Substitutions in a nanobody designed against an XRE-family HTH regulator

The target is a transcriptional regulator with an XRE-family HTH domain, from Hyphomicrobiales.

Target sequence: MKSLKDWREGKGWNTQRLAEELGLDERSGAGTVWRWETGRSRPDADVVAKIAEITGGAVTAHDMHLTRLAFLQVKSPSAGVAA

Starting nanobody, numbered sequentially along the chain: QVQLQESGGGLVQAGGSLRLSCTASGRTSSDYGMGWFRQAPGKDREFVAAILLSDGDTDNAGSVKGRFTISRDNAKNTVYLQMNSLKPEDTAVYYCAAARDFYSTFPNEYRYWGQGTQVTVSS

Computed backbone of the complex, before any changes:
């Protein structure tokens, strides 16, 4: 599994649980994780490193980069076949 | 404070179709994620499908992918679940739920819930 969402759901964790493991704010952390998982925002490098650590390397910096790129390609439909 | 009301449930033969509706009232807005969950007798509430009202982004449970489609009509404050190719294992009470700013496959991340509508699929 390469996506953060798939990894988290495979662990049986809701969005808030991953937010807690990443040290995010209790009120907004679940939404922040969701935005990262869907590619709506890009996590900073230190968060990407924590994700790789928490997931034991299953979700890498490259995986998070691909998630962000996929969102941007859908947002820009002139790219044609953006997935 | 948002109130949710489901409708459209009923009895249908296997292979048939139903469309469920969930109408929101109260302090509605486009920043909600809306989800459908279902609960069969003796089982926990299970994710079916979700949509973000602001941009129409959706997710479906693997067990209903290709058969069920969630959609929205923001002008009517309504979310739909089109259920095609129904099977007896789809029999359950279907619940509509809402959360602010995102959607989730986990029921405990939704603040507002409807009362549920029964769907029964006979073989």
């Amino acid at each position: 599994m390469k996506s953060l969402k798939d990894w988290r759901e495979g662990k049986g964790w809701n969005t808030q649980r991953l937010a807690e493991e990443l040290g995010l704010d209790e009120r907004s952390g679940a939404g922040t994780v969701w935005r990262w998982e869907t590619g709506r925002s890009r996590p900073d490098a230190d968060v990407v490193a924590k994700i790789a650590e928490i997931t034991g390397g299953a979700v890498t910096a490259h995986d998070m980069h691909l998630t962000r790129l996929a969102f941007l390609q859908v947002k820009s439909p002139s790219a044609g076949v953006a997935a | 404070q948002v109130q949710l009301q489901e409708s459209g449930g009923g009895l249908v033969q296997a292979g048939g179709s139903l469309r469920l509706s969930c109408t929101a009232s109260g302090r509605t807005s486009s920043d909600y994620g809306m989800g459908w969950f279902r609960q069969a007798p003796g089982k926990d509430r299970e994710f079916v499908a979700a949509i973000l009202l602001s941009d129409g982004d959706t997710d479906n449970a693997g067990s209903v992918k290709g058969r069920f489609t969630i959609s929205r009509d923001n002008a009517k404050n309504t979310v739909y679940l089109q259920m095609n190719s129904l099977k007896p294992e789809d029999t359950a009470v279907y619940y509509c739920a809402a959360a602010r700013d995102f959607y989730s496959t986990f029921p405990n991340e939704y603040r507002y819930w409807g009362q549920g509508t029964q769907v029964t699929v006979s073989s």

All structures and changes in binding described here are computational predictions rather than measurements.

Step 1. D57T replaces a CDR2 aspartate that only grazes target W34 and R40. Predicted binding is greatly reduced relative to the starting design, which remains the incumbent. The variant has no reliable bound pose. Such light contacts do not explain the loss, although a side chain branched next to the backbone may suit this part of the loop poorly.

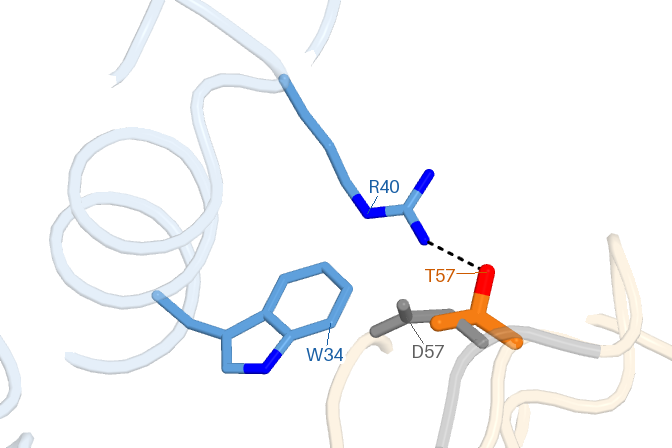
D57T near target W34 and R40, with the old side chain in gray, the new one in orange and target residues in blue. Only one of the repeated predictions is pictured each time, with dashes for its possible hydrogen bonds; the text goes by what most predictions agree on, which may be fewer bonds.

Step 2. Y103R changes a CDR3 tyrosine that lies against target W34 and hydrogen-bonds to it through the backbone. The substitution sharply reduces predicted binding and is discarded. The model cannot place the variant with confidence. Arginine can stack on tryptophan, but its flexible, charged side chain is probably a poor replacement for a rigid ring here.

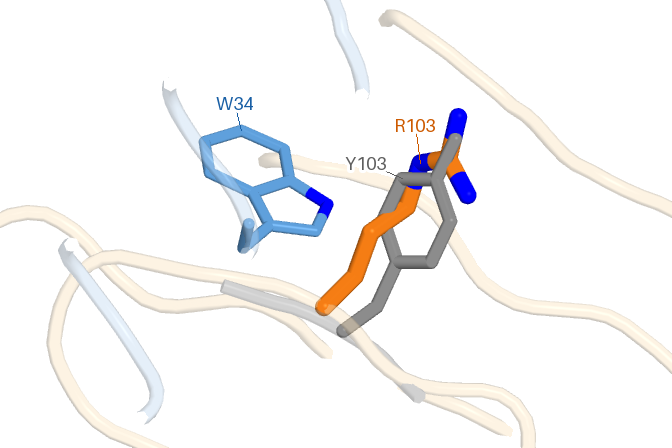
Y103R beside target W34.

Step 3. In CDR2, D59N alters the aspartate that forms a salt bridge with target K5. Predicted binding is much reduced, and the incumbent stands. No dependable complex emerges. Asparagine is nearly the same size as aspartate but neutral, which suggests that the negative charge facing the lysine is what matters.

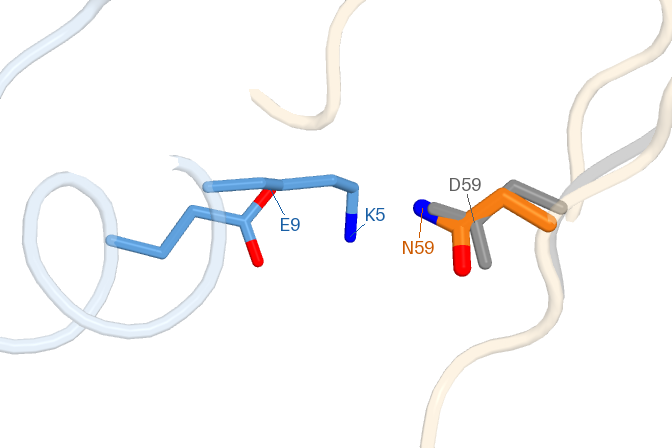
D59N with target K5 and E9.

Step 4. E109A shortens a CDR3 glutamate that rests against target N14 and T15 and hydrogen-bonds both to T15 and to the backbone of T15 and Q16. A large reduction in predicted binding follows, so the glutamate stays. The variant's position on the target is uncertain. T15 and Q16 begin a helix, where exposed backbone NH groups generally favor a carboxylate, and alanine's methyl group cannot accept their hydrogen bonds.

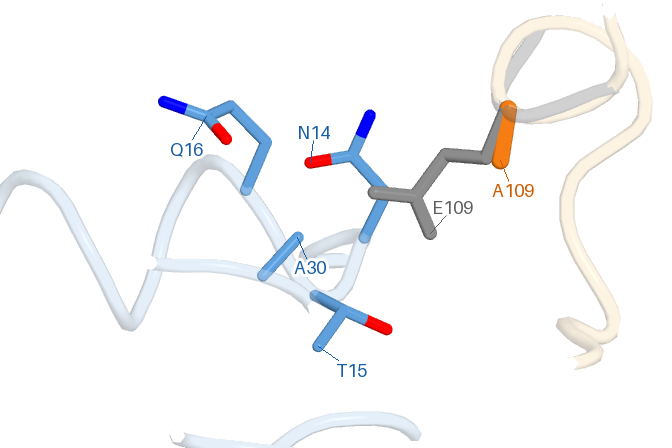
E109A, overlaid on the incumbent's pose, with target N14, T15, Q16 and A30.

Step 5. F102Y adds a hydroxyl to the CDR3 ring that sits against the helical target residues A30, G31 and W34. Predicted binding is strongly reduced, and the substitution is dropped. There is no trustworthy pose to inspect. The small alanine and glycine presumably let the ring lie close to the helix, on a nonpolar surface where a hydroxyl may lack room or a partner.

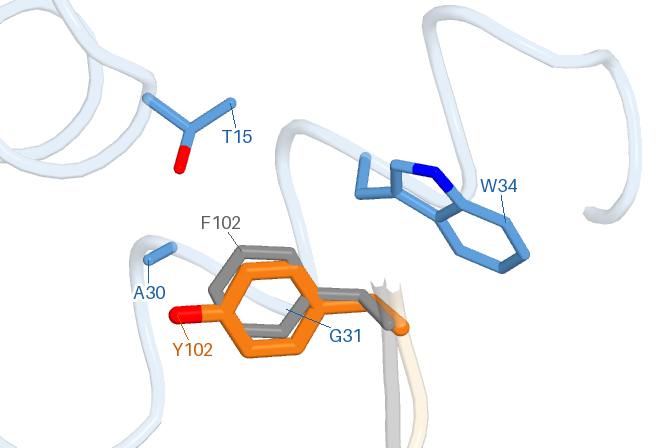
F102Y with target T15, A30, G31 and W34.

Step 6. S104L enlarges a CDR3 serine that has only marginal contact with target T15. Here predicted binding is heavily reduced, leaving the incumbent in place. The model finds no convincing bound arrangement. The serine's slight contact does not account for this, but leucine may crowd the interface or disturb the loop that carries the neighboring aromatic residues.

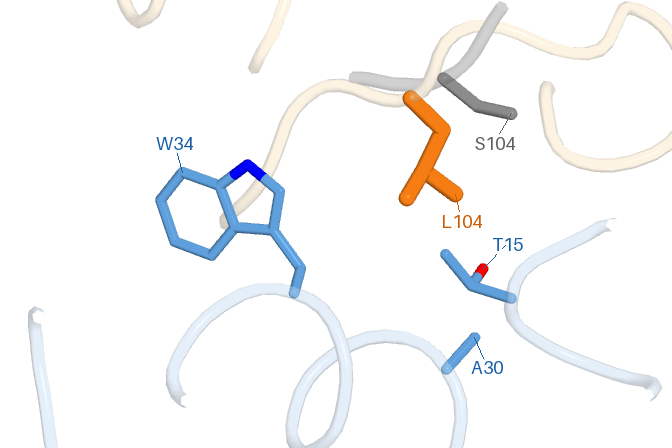
S104L near target T15, A30 and W34.

Step 7. F106L exchanges the CDR3 phenylalanine that covers the target loop formed by G12, W13 and N14. Predicted binding is markedly reduced, and phenylalanine is retained. The complex is no longer modelled with confidence. Leucine is also hydrophobic, so the likely shortfall is shape: a broad, flat ring can lie along the backbone around a glycine more closely than a branched chain can.

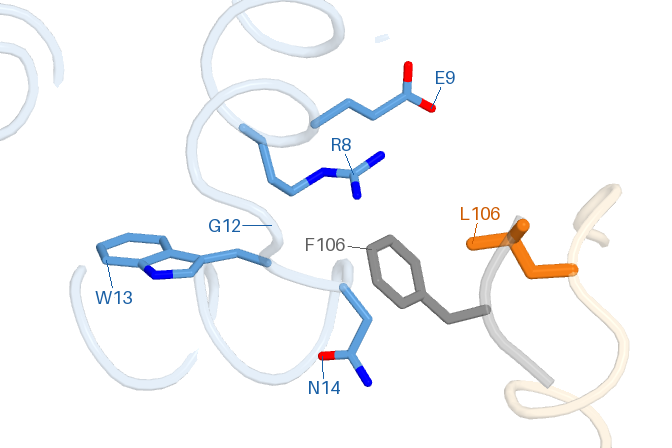
F106L with target R8, E9, G12, W13 and N14.

Step 8. N108K replaces a CDR3 asparagine that hydrogen-bonds to target N14. The result is greatly reduced predicted binding, and the incumbent is kept. No reliable pose is obtained. Lysine is longer and positively charged, and its side chain can donate hydrogen bonds but not accept them, which may make it a poor partner for N14.

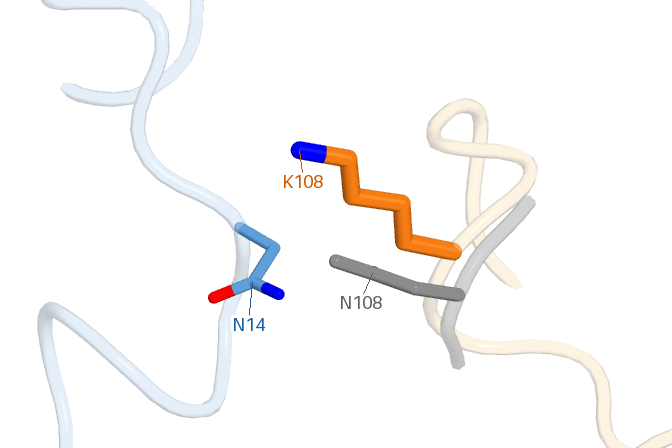
N108K beside target N14.

Step 9. E109R reverses the charge of the binder glutamate that contacts target N14 and T15 and bonds to the backbone of T15 and Q16. Predicted binding is severely reduced, and the substitution is not adopted. The variant has no well-defined placement. Arginine would bring a bulky, positive hydrogen-bond donor to the start of a helix, which itself presents donors and a partial positive charge.

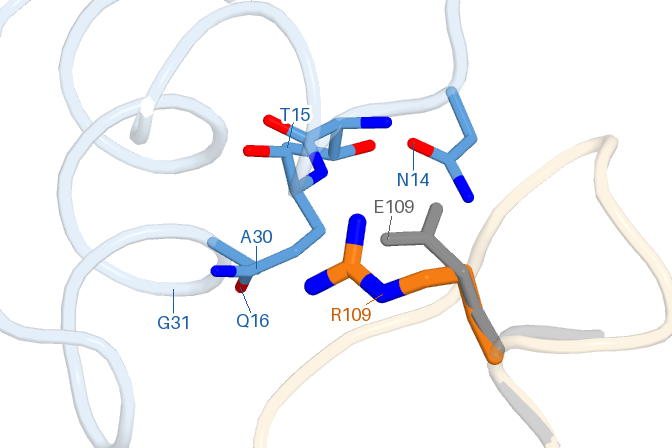
E109R, overlaid on the incumbent's pose, with target N14, T15, Q16, A30 and G31.

Step 10. L52V shortens a CDR2 leucine that leans on target W34. Predicted binding is improved, and this variant becomes the incumbent. V52 still meets W34, while the backbone hydrogen bond between binder Y103 and W34 disappears. The contacts alone do not explain the gain. A more compact side chain may let the tryptophan settle better among the binder's nonpolar residues, and the lost bond appears dispensable.

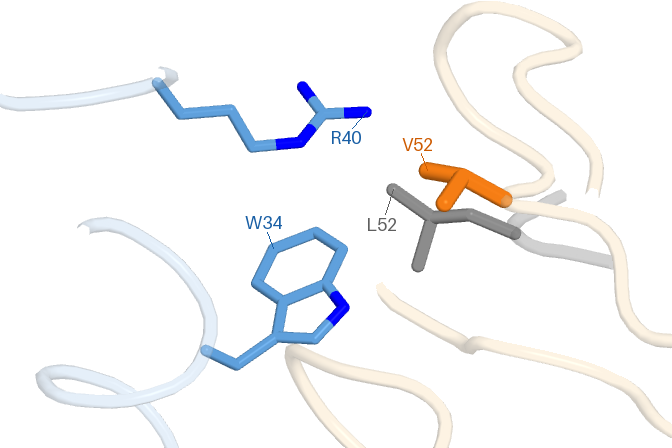
L52V with target W34 and R40.

Step 11. On the L52V incumbent, E109M replaces the glutamate that lies against target N14 and T15 and hydrogen-bonds at T15 and Q16. The substitution greatly reduces predicted binding and is set aside. The model gives no credible pose. Methionine has roughly the reach of glutamate but lacks its carboxylate, so filling the space is apparently not enough without the polar interactions.

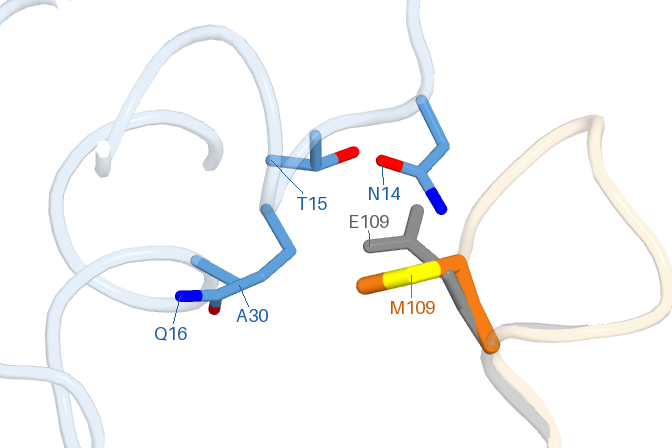
E109M, overlaid on the incumbent's pose, with target N14, T15, Q16 and A30.

Step 12. N108E puts an acid in place of the binder asparagine that hydrogen-bonds to target N14. Predicted binding is improved, and the substitution joins L52V in the incumbent. E108 keeps a hydrogen bond to N14, so the partner is the same. A charged acceptor may make that bond more favorable, or the negative charge may suit a target with several basic residues. Either reading fits the loss with lysine in step 8.

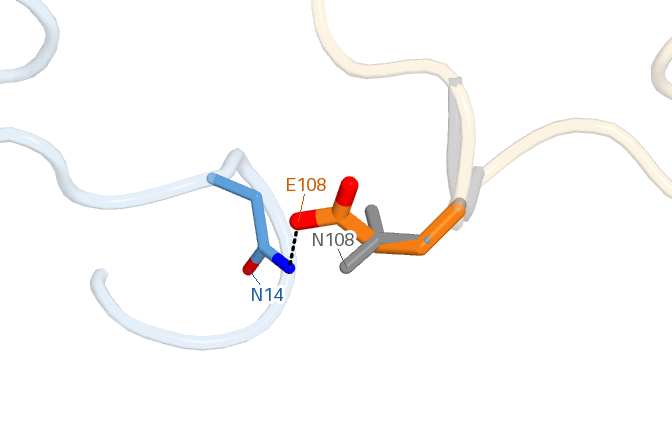
N108E beside target N14.

Step 13. T105F changes a CDR3 threonine that touches and hydrogen-bonds to E9, on the target's first helix. Predicted binding is reduced by a wide margin, and threonine stays. The bound arrangement becomes uncertain. Phenylalanine removes the hydroxyl and would put a large nonpolar ring beside a carboxylate, so both lost bonding and crowding are plausible causes.

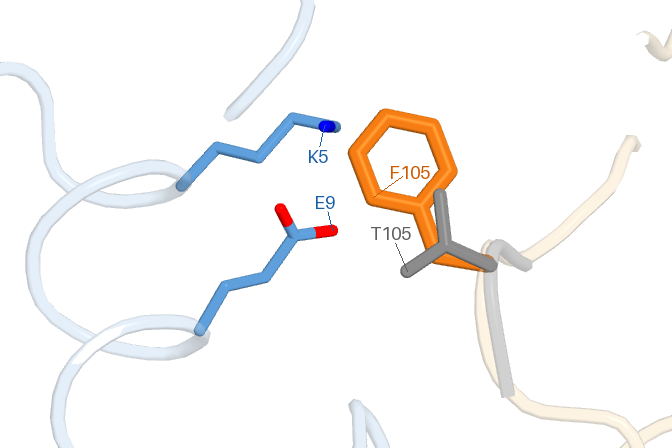
T105F, overlaid on the incumbent's pose, with target K5 and E9.

Step 14. D57G removes the side chain of a CDR2 aspartate that, in the current incumbent, forms a salt bridge with target R40. Predicted binding is improved, and the incumbent now carries L52V, N108E and D57G. G57 only brushes R40, so the gain comes despite the loss of the salt bridge. Binder D55 also pairs with R40, perhaps making another acid unnecessary. Glycine may allow a backbone shape that aspartate tolerates and threonine resists, although step 1 used a different background.

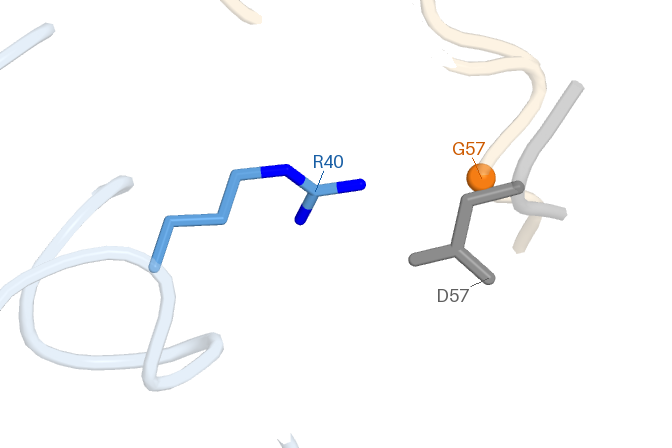
D57G near target R40.

Step 15. E109D shortens by one methylene the binder glutamate that meets target N14 and T15 and bonds to the backbone of T15 and Q16. Predicted binding is reduced, and the incumbent is retained. D109 preserves these contacts and adds a hydrogen bond to N14. Binder F102 now touches target T15 and binder F106 touches target E9, but binder E108 loses its bond to N14. The shorter acid probably reaches the helix only by shifting CDR3, at a cost the added contacts do not repay. Unlike alanine, arginine and methionine, it does support a defined pose, which points to the importance of the carboxylate.

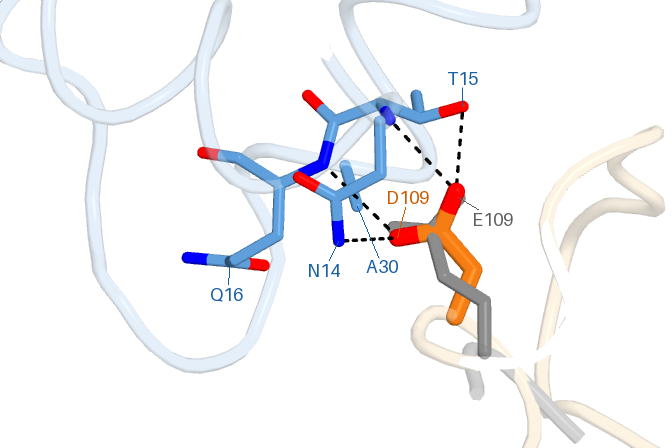
E109D with target N14, T15, Q16 and A30.

Step 16. F102R replaces the binder ring lying on target A30, G31 and W34 with a long, charged side chain. Predicted binding is drastically reduced, and the incumbent does not change. The model cannot settle on a pose. Burying a guanidinium group against this nonpolar patch would probably cost hydration without supplying a compensating partner.

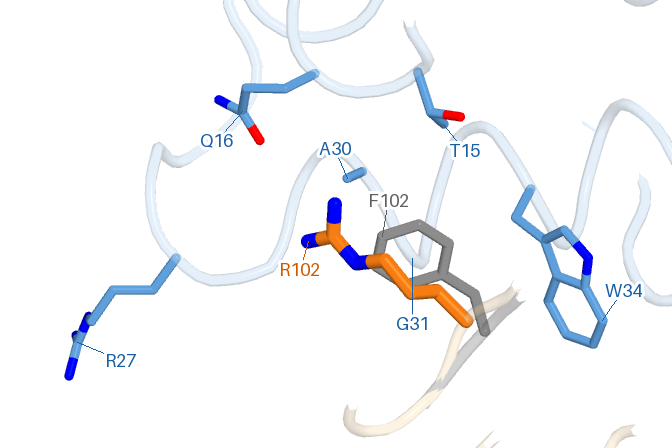
F102R, overlaid on the incumbent's pose, with target T15, Q16, R27, A30, G31 and W34.

Step 17. F102H substitutes a smaller, polar ring for the phenylalanine that contacts target A30, G31 and W34. Predicted binding is greatly reduced, so phenylalanine remains. H102 lies against the same target residues, which shows that keeping the contacts does not ensure keeping their value. Tyrosine, arginine and histidine all add polarity at this position, suggesting that the patch favors a wholly nonpolar ring.

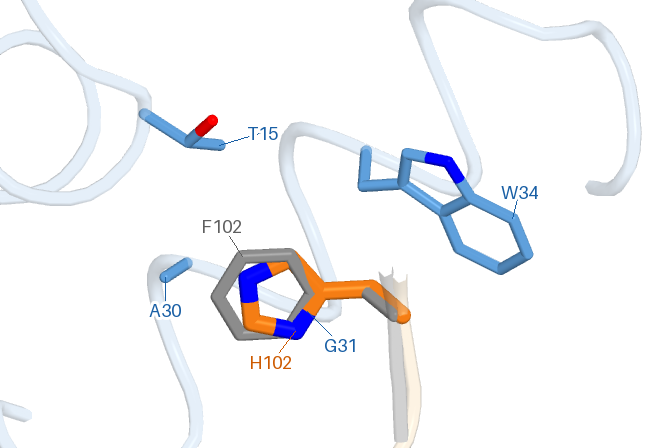
F102H with target T15, A30, G31 and W34.

The best design overall carries L52V, D57G and N108E. Its predicted binding is greatly improved over that of the starting nanobody, and its interface is modelled with confidence.

Final sequence: QVQLQESGGGLVQAGGSLRLSCTASGRTSSDYGMGWFRQAPGKDREFVAAIVLSDGGTDNAGSVKGRFTISRDNAKNTVYLQMNSLKPEDTAVYYCAAARDFYSTFPEEYRYWGQGTQVTVSS

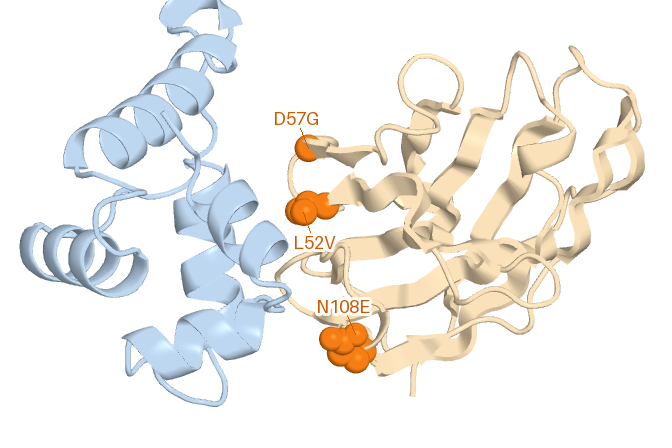
The whole final complex, with the target in pale blue, the binder in pale orange and the side chains that differ from the start as orange spheres.

The predictions favor a binder that combines close nonpolar packing with well-placed acids. Around target W34, they prefer a compact valine at binder position 52, tyrosine at 103 and phenylalanine at 102, which also covers target A30 and G31. Another phenylalanine, at 106, suits the target loop from G12 to N14. Binder position 109 is best served by glutamate, whose charge and length fit the helix start at target T15 and Q16. Glutamate is also preferred at 108, facing target N14. Binder D59 pairs with target K5, and binder T105 offers a hydroxyl to target E9. Binder D55 pairs with target R40, although that position was not varied. At the lightly contacting positions, glycine is favored at 57 and serine over leucine at 104.

The predictions disfavor positive charge at binder positions 102, 103, 108 and 109, polar rings at 102, leucine at 106, threonine at 57 and bulky nonpolar side chains at 104 and 105. They also disfavor neutralizing D59 or E109, or shortening E109. Throughout, they appear to reward the fit and chemistry of each contact more than the addition of new ones.